User: How does a small helical binder grip a site where exposed tryptophans, which favor greasy partners, lie beside a glutamate and a histidine, which favor polar ones? The target is the catalytic subunit of molybdopterin synthase from Actinomycetota.

Target sequence: MSAVKRAAVVDEPLDAASHSALVEGPGLGAVVTFCGVVRNHDQDRHVVRLDYEAHPTAETVLRRLVEDCLTRHPADAVAVSHRYGSLTVGDPAFVVAVSSAHRREAFDCAEAIVEVVKTELPMWKHQTFGDGTSEWVASA

Starting minibinder: VPRLPHYTEEDLEELFEAQIEAKRLRGEAEDSGASPEEVARLERRWVAAADAMLYALVVFRRQ

Co-folded model of the target and the binder:
């Protein structure tokens, strides 16, 4: 049975609780869940909207990145999703859930996944601010 | 180190719009039952546009 329960790049709302549920199991004493949420400010500018787009290969890349992280930071189960499309303040954009017997393994794996996705997942975003200006940012 | 091209914010906007349009055309063709060959051709165009957008973003951030 694969430790990777989910690795998806999708255009529908994400739910952090559903990801935690995917990785639960008997004997797994730790579940760590990270949720990257659209904030109302970036560098003191008011964010109104965030539009994510993904390279066509993004989901394949995501699965590879997660599997590589598990090699270096073993854990029992992982569920990861990144949303694309138009998001507003408060919408989850990125969810990682990791489970293991003990908390250190879950924290280490979750942190590794969050960091590698932020730097290597082929996605980009277009932020629109309250003053009508916008800016482009590569990946998370 | 090779000389990198220069991108403006207008260039990034144009590349973004091209990538979105390529994605839309590929999706529309698939939804309307176009041949597998036509869908594959449009997918290659979408991939190329996405590659161009990512390259431009990396270069833009280094300027």
């Amino acid at each position: 049975m694969s430790a990777v329960k989910r690795a998806a790049v999708v255009d529908e709302p994400l739910d952090a609780a559903s990801h935690s549920a995917l990785v639960e199991g008997p004997g797994l004493g730790a579940v760590v869940t990270f949720c990257g949420v659209v904030r109302n400010h970036d560098q003191d500018r008011h964010v109104v909207r965030l539009d994510y787009e993904a390279h066509p290969t993004a989901e394949t890349v995501l699965r590879r990145l997660v599997e590589d992280c598990l090699t270096r930071h073993p854990a029992d189960a992982v569920a990861v999703s990144h949303r694309y499309g138009s998001l507003t303040v408060g919408d989850p954009a990125f969810v990682v859930a990791v489970s293991s017997a003990h908390r250190r393994e879950a924290f280490d794996c979750a942190e590794a996944i969050v960091e590698v996705v932020k730097t290597e997942l082929p996605m980009w975003k277009h932020q629109t601010f309250g003053d009508g200006t916008s800016e482009w940012v590569a990946s998370a | 180190v090779p000389r990198l091209p220069h991108y403006t914010e207008e260039d990034l906007e144009e590349l973004f719009e091209a990538q979105i349009e390529a994605k839309r055309l590929r999706g529309e063709a698939e939804d309307s039952g176009a041949s597998p060959e036509e869908v594959a051709r449009l997918e290659r165009r979408w991939v190329a546009a996405a590659d161009a957008m990512l390259y431009a973003l990396v270069v833009f951030r280094r300027q």

Reply: It has to cover the rings while satisfying the polar groups. Every structure and outcome here comes from a model's prediction, not from an experiment.

The target presents Glu53, Trp124 and Trp136 on strands, and His55, Pro56 and Pro122 on loops. From the binder's first helix, Leu12, Glu13, Phe16 and Gln19 cover the tryptophans, while Lys23 forms a salt bridge with target Glu53. From its second, Met53, Leu54 and Leu57 gather around target Trp124, Trp46, Val47 and Ala50 meet target Pro56, and Asp51 hydrogen-bonds to target His55. This design is the current lead until a step beats it.

User: What does I20R do in the first helix?

Reply: Predicted affinity is about the same, so the change is not kept. Binder Ile20 rests against target Glu53, and arginine turns that contact into a salt bridge. With binder Lys23 already paired there, another positive charge may add little.

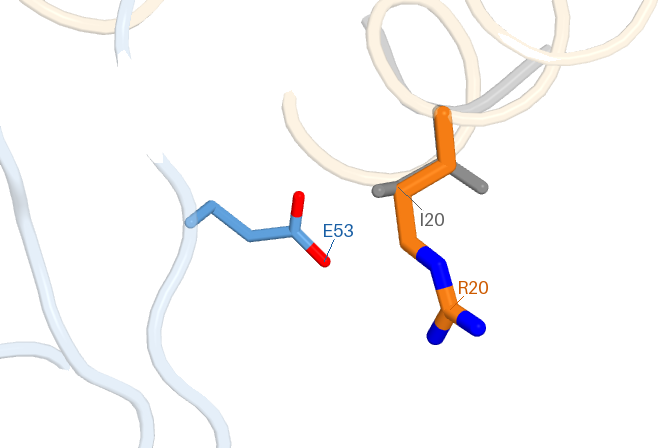
I20R beside target Glu53, with the old side chain gray, the new one orange and target residues blue. Dashes in these pictures mark polar contacts in a single prediction; the discussion ignores those that don't recur across predictions.

User: And E13R, earlier in that helix?

Reply: It is predicted to be harmless, though no gain, and the current lead stays. Binder Glu13 leans on target Trp136, whereas arginine finds no lasting partner. That contact appears dispensable.

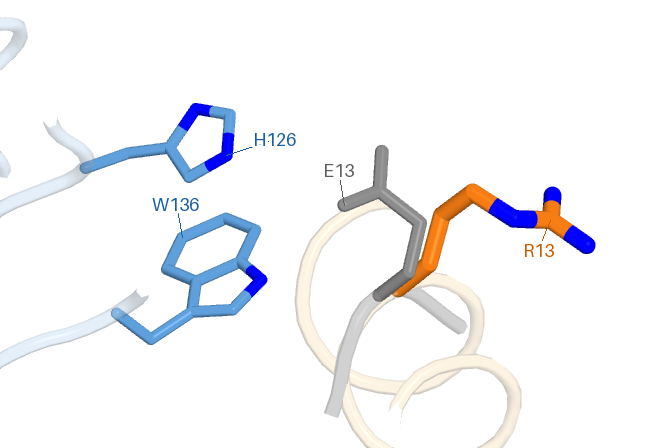
E13R with target His126 and Trp136.

User: What about F16M/W46I, one change in each helix?

Reply: The pair comes out behind in the prediction and is dropped. Binder Phe16 spans target Glu53, Trp124 and Trp136, and binder Trp46 covers target Pro56. Without these rings the model cannot place the binder reliably, so neither change can be singled out.

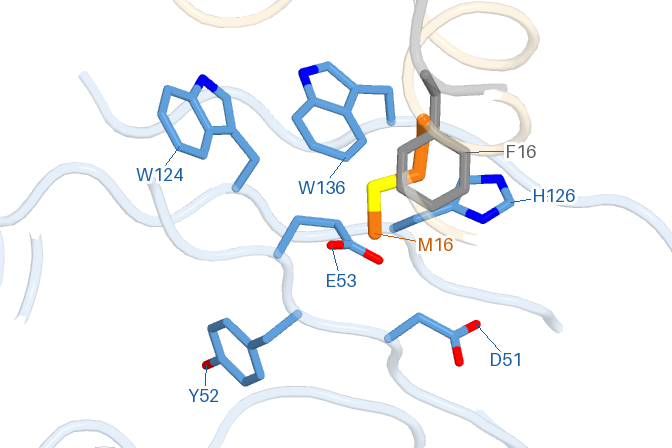
F16M amid target Glu53, Trp124, His126 and Trp136.

User: How does F16N/V47T fare?

Reply: Predicted affinity is much higher, and this becomes the current lead. Binder Asn16 keeps phenylalanine's contact with target Trp136 and gains a hydrogen bond to target Trp124. Binder Thr47 only grazes target His55 and Pro56, where valine sat against the proline. Binder Gln19 also picks up a hydrogen bond to target Glu53. Better polar pairing may explain the gain, though the two changes are not separated.

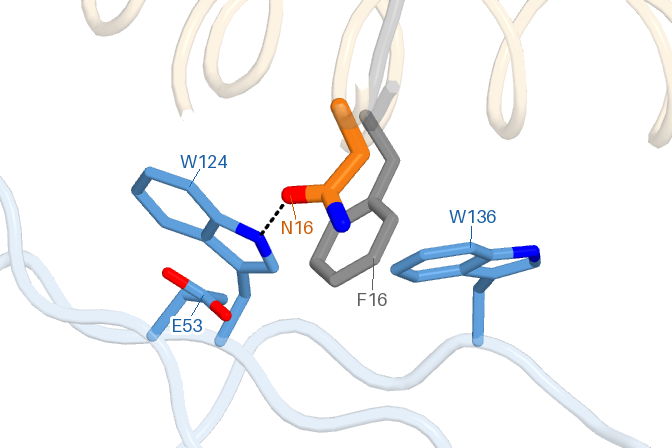
F16N with target Glu53, Trp124 and Trp136.

User: What happens with A50I/R61P in the second helix?

Reply: It is predicted to be very harmful and is discarded. Binder Ala50 lies against target His55 and Pro56, and binder Arg61 pairs with target Glu135; the variant yields no trustworthy complex. Isoleucine could crowd the loop, and proline could disturb the end of the helix.

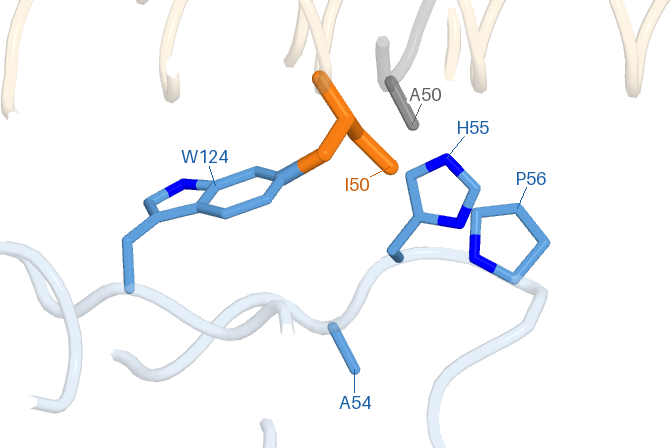
A50I near target Ala54, His55, Pro56 and Trp124.

User: And A50F/M53F?

Reply: This comes out far behind in the prediction, so the current lead holds. Rigid rings replace the binder's small Ala50, by target His55 and Pro56, and its flexible Met53, across both target tryptophans. No dependable binding arrangement emerges, perhaps for lack of room.

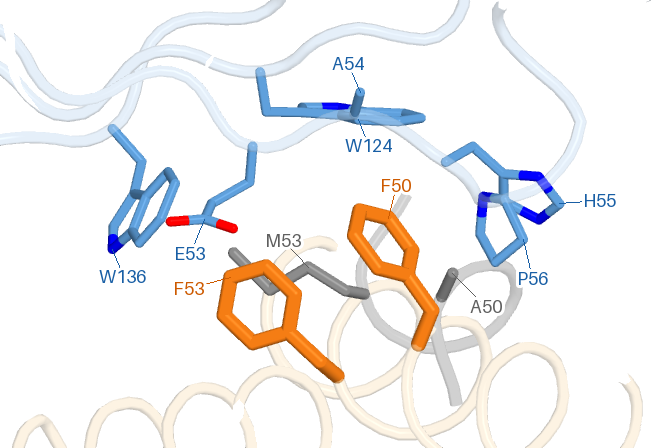
A50F/M53F with target His55, Pro56, Trp124 and Trp136.

User: What does Q19R do?

Reply: Predicted affinity is much lower, and binder Gln19 stays. Arginine still touches target Trp124 and swaps glutamine's hydrogen bond to target Glu53 for a salt bridge. But binder Lys23 and Ile20 lose that glutamate, and binder Asn16 loses its hydrogen bond to target Trp124. The new pairing seems to cost more than it supplies.

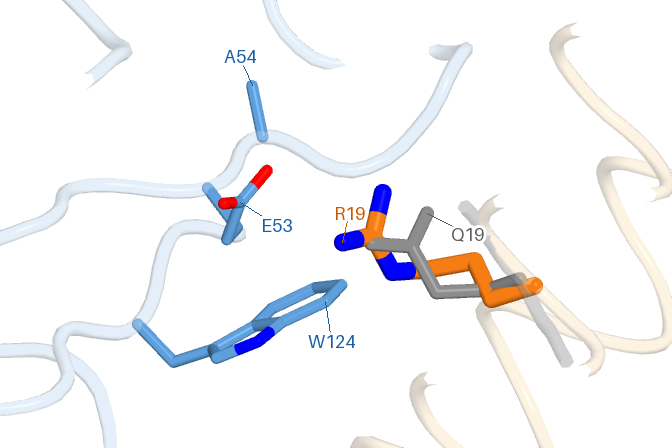
Q19R with target Glu53, Ala54 and Trp124.

User: What about E43A in the second helix?

Reply: The prediction is essentially level, and the change is left out. Binder Glu43 only brushes target Pro56 and alanine makes no sustained contact, so little seems to be at stake here.

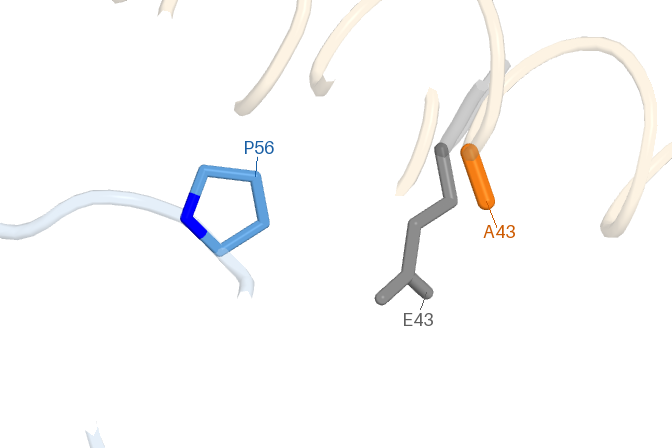
E43A near target Pro56.

User: How does W46F/M53S do?

Reply: The pair is predicted to be very harmful and is set aside. It shrinks the binder's ring over target Pro56 and replaces the methionine across target Trp124 and Trp136 with a short, polar serine. The model finds no convincing fit, plausibly because too much nonpolar cover is gone.

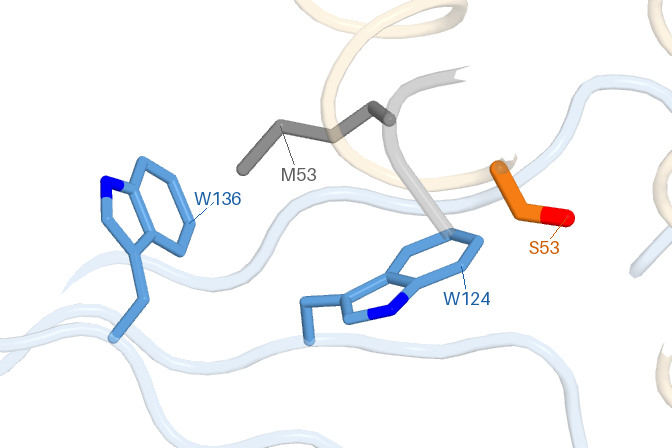
M53S with target Trp124 and Trp136.

User: And R61Q, near the binder's C-terminus?

Reply: It comes out ahead in the prediction and becomes the current lead. Arginine's salt bridge to target Glu135 gives way to glutamine touching target Val137 and hydrogen-bonding to the backbone of target Ala138. Binder Leu57 also reaches target Val137, while binder Leu54 leaves target His55. A shorter, neutral side chain may let this end settle better against the target.

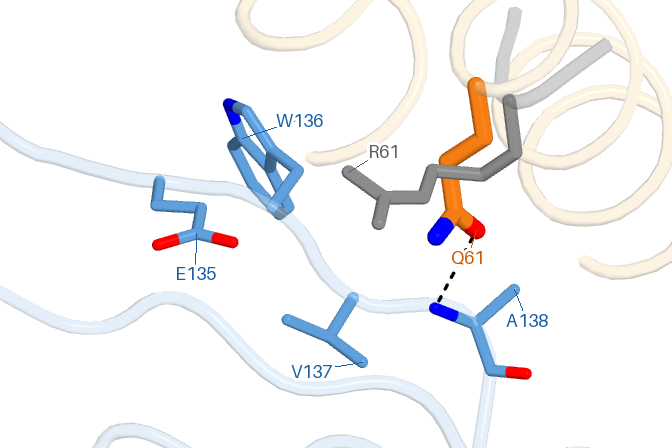
R61Q with target Glu135, Trp136, Val137 and Ala138.

User: What does L4K/Q19F do?

Reply: It is predicted to be helpful, and both changes enter the current lead. Binder position 4, in a loop, has no stable target contact either way. Binder Phe19 gives up glutamine's hydrogen bond but lies against target Glu53 and Trp124. Binder Ala50 shifts from target Pro56 to Trp124, and binder Leu54 regains target His55 as Leu57 leaves target Val137. An aromatic ring beside the tryptophan is a plausible reason, though lysine's share is unknown.

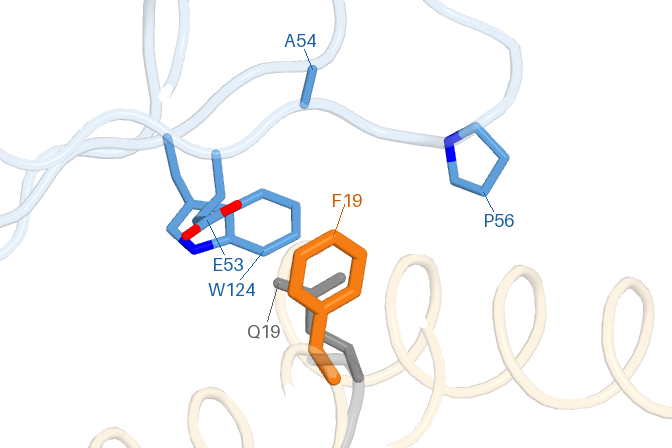
Q19F with target Glu53, Ala54, Pro56 and Trp124.

User: What about L12M/M53I?

Reply: Predicted affinity is lower, so neither is kept. Binder Met12 meets target Trp136 as leucine does, but binder Ile53 reaches only target Trp124, where methionine spans both tryptophans. Binder Leu57 regains target Val137, yet binder Asn16 loses its hydrogen bond. The shorter, branched isoleucine may be the weak point, though it is not tested alone.

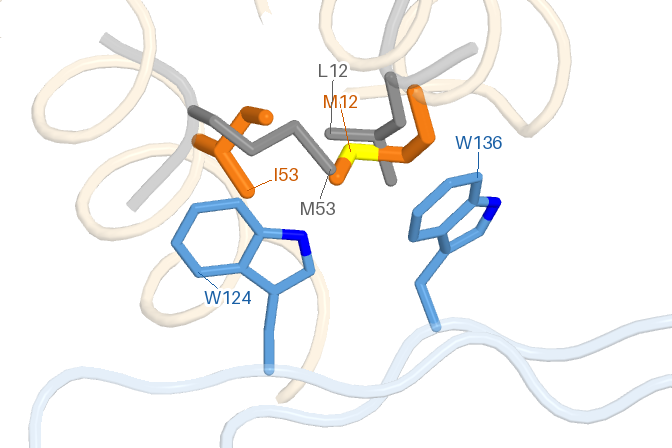
L12M/M53I with target Trp124 and Trp136.

User: And F19Y/A50I?

Reply: This falls far behind in the prediction and is dropped, although it gains contacts. Binder Tyr19 keeps phenylalanine's partners and hydrogen-bonds to target Glu53, while binder Ile50 adds target Pro56 to alanine's His55 and Trp124. Binder Glu13 and Leu54 pick up target Trp136 and Met123, respectively. However, the bond from binder Asn16 to target Trp124 disappears, suggesting that the added bulk shifts the helices.

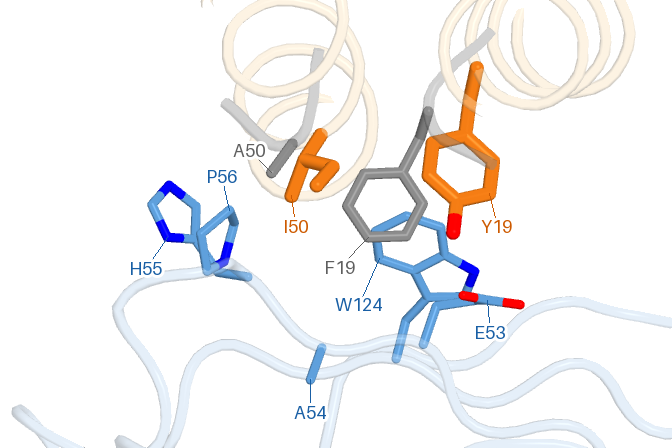
F19Y/A50I with target Glu53, His55, Pro56 and Trp124.

User: How does T47E fare?

Reply: It is predicted to be harmless but no better, so binder Thr47 remains. Glutamate lies more fully against target His55 and Pro56, which threonine only skims. The extra contact brings no evident benefit.

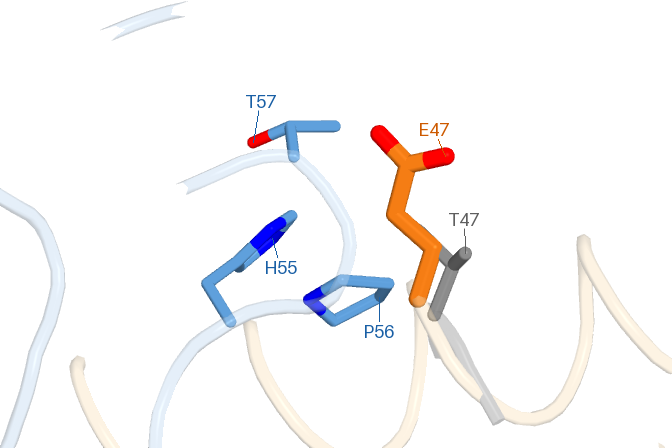
T47E with target His55, Pro56 and Thr57.

User: What happens with F19A/M53K?

Reply: Predicted affinity is far lower, and the current lead stands. The binder loses its ring against target Glu53 and Trp124, and a charge replaces its methionine over the tryptophans. The model settles on no reliable complex; lost cover and the cost of burying lysine could both contribute.

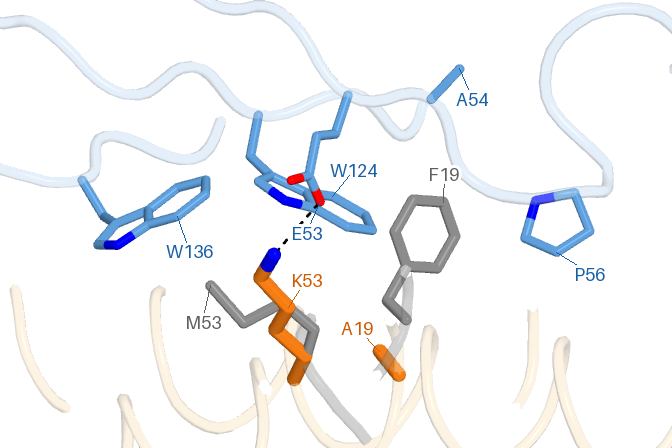
F19A/M53K with target Glu53, Trp124 and Trp136.

User: And F19M/L54A?

Reply: The pair is predicted to be harmful and is not adopted. Binder Met19 retains phenylalanine's partners, but binder Ala54 scarcely reaches target Trp124, where leucine also touches target His55 and Pro122. Binder Ala50 slips from target Trp124 to Pro56, and binder Gln61 gains contact with target Ala138. Thinner cover around the tryptophan is a likely cost.

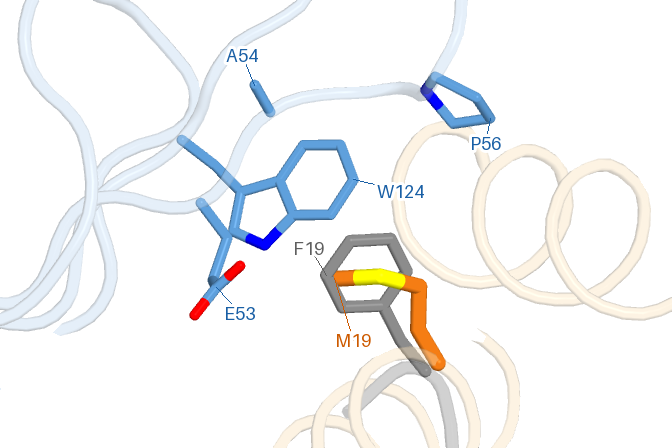
F19M with target Glu53, Ala54, Pro56 and Trp124.

User: What about E9I, early in the first helix?

Reply: Predicted affinity hardly moves, and the current lead is unchanged. Binder Glu9 lies at the fringe of target Ser134 and Trp136, and isoleucine engages neither consistently.

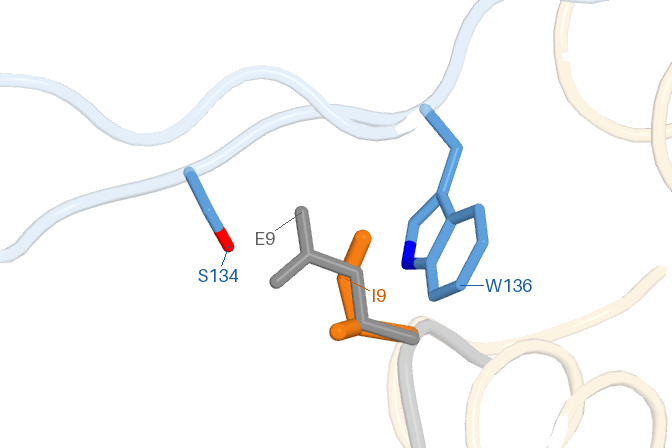
E9I near target Ser134 and Trp136.

User: How does F19L/A50Y do?

Reply: It comes out far behind in the prediction and is discarded. Binder Leu19 keeps target Trp124 but loses target Glu53. Binder Tyr50 hydrogen-bonds to that glutamate and spreads over target Ala54, His55, Pro56 and Trp124, well beyond alanine's reach. Meanwhile binder Asn16 loses its hydrogen bond and binder Leu54 leaves target His55. The large ring may make its contacts at its neighbors' expense.

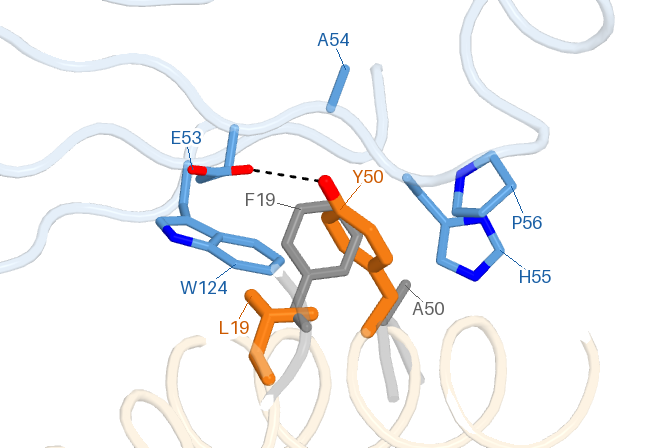
F19L/A50Y with target Glu53, Ala54, His55, Pro56 and Trp124.

User: And A50R?

Reply: It is predicted to be very harmful, so binder Ala50 stays. Alanine nestles against target His55 and Trp124, while arginine leaves no credible docked structure. As a lone change, it supports the inference that this position has little room, though charge may matter too.

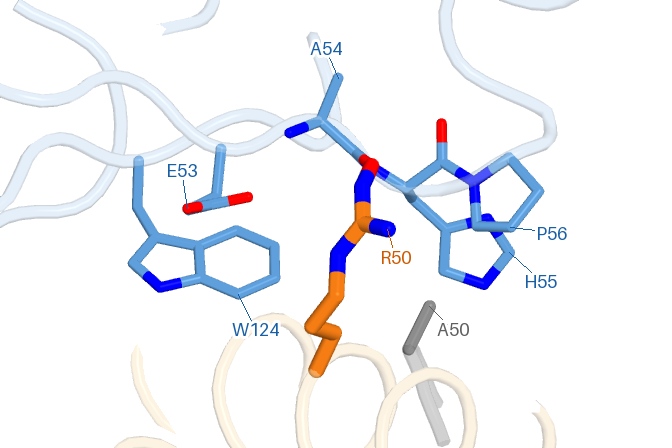
A50R with target Glu53, Ala54, His55, Pro56 and Trp124.

User: Which design is best overall?

Reply: The one carrying L4K/F16N/Q19F/V47T/R61Q. It comes out far ahead of the start in the prediction, with a confidently modelled interface.

Final sequence: VPRKPHYTEEDLEELNEAFIEAKRLRGEAEDSGASPEEVARLERRWTAAADAMLYALVVFQRQ

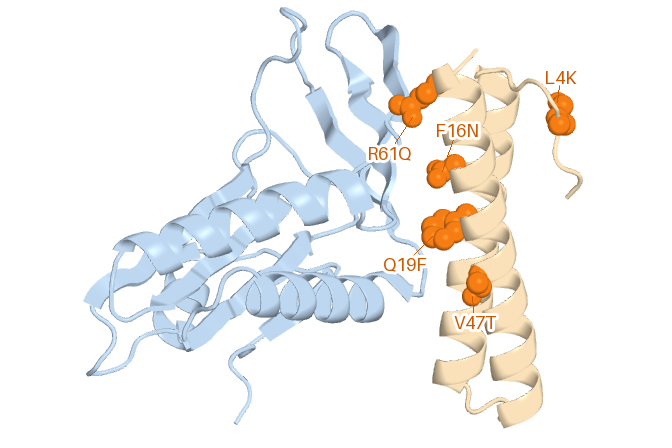
The final complex, with the target pale blue, the binder pale orange and side chains that differ from the start as orange spheres.

User: What does this target want from a binder?

Reply: The predictions favor nonpolar cover for target Trp124 and Trp136, supplied by binder Leu12, Phe19, Met53, Leu54 and Leu57, with binder Trp46 over target Pro56. Flexible methionine appears to suit binder position 53, although its replacements all come with other changes. The favored polar links are binder Asn16 to target Trp124, binder Lys23 to target Glu53 and binder Asp51 to target His55. Glutamine is preferred to arginine at binder position 61, although it is not among the final model's main contacts.

The predictions argue against enlarging binder Ala50, putting arginine at binder position 19 or stripping cover from the tryptophans. The substitutions tried at binder positions 9, 13, 20, 43 and 47 alone make little difference. Above all, they disfavor new contacts that displace existing ones: every modelled variant that loses the hydrogen bond from binder Asn16 comes out behind.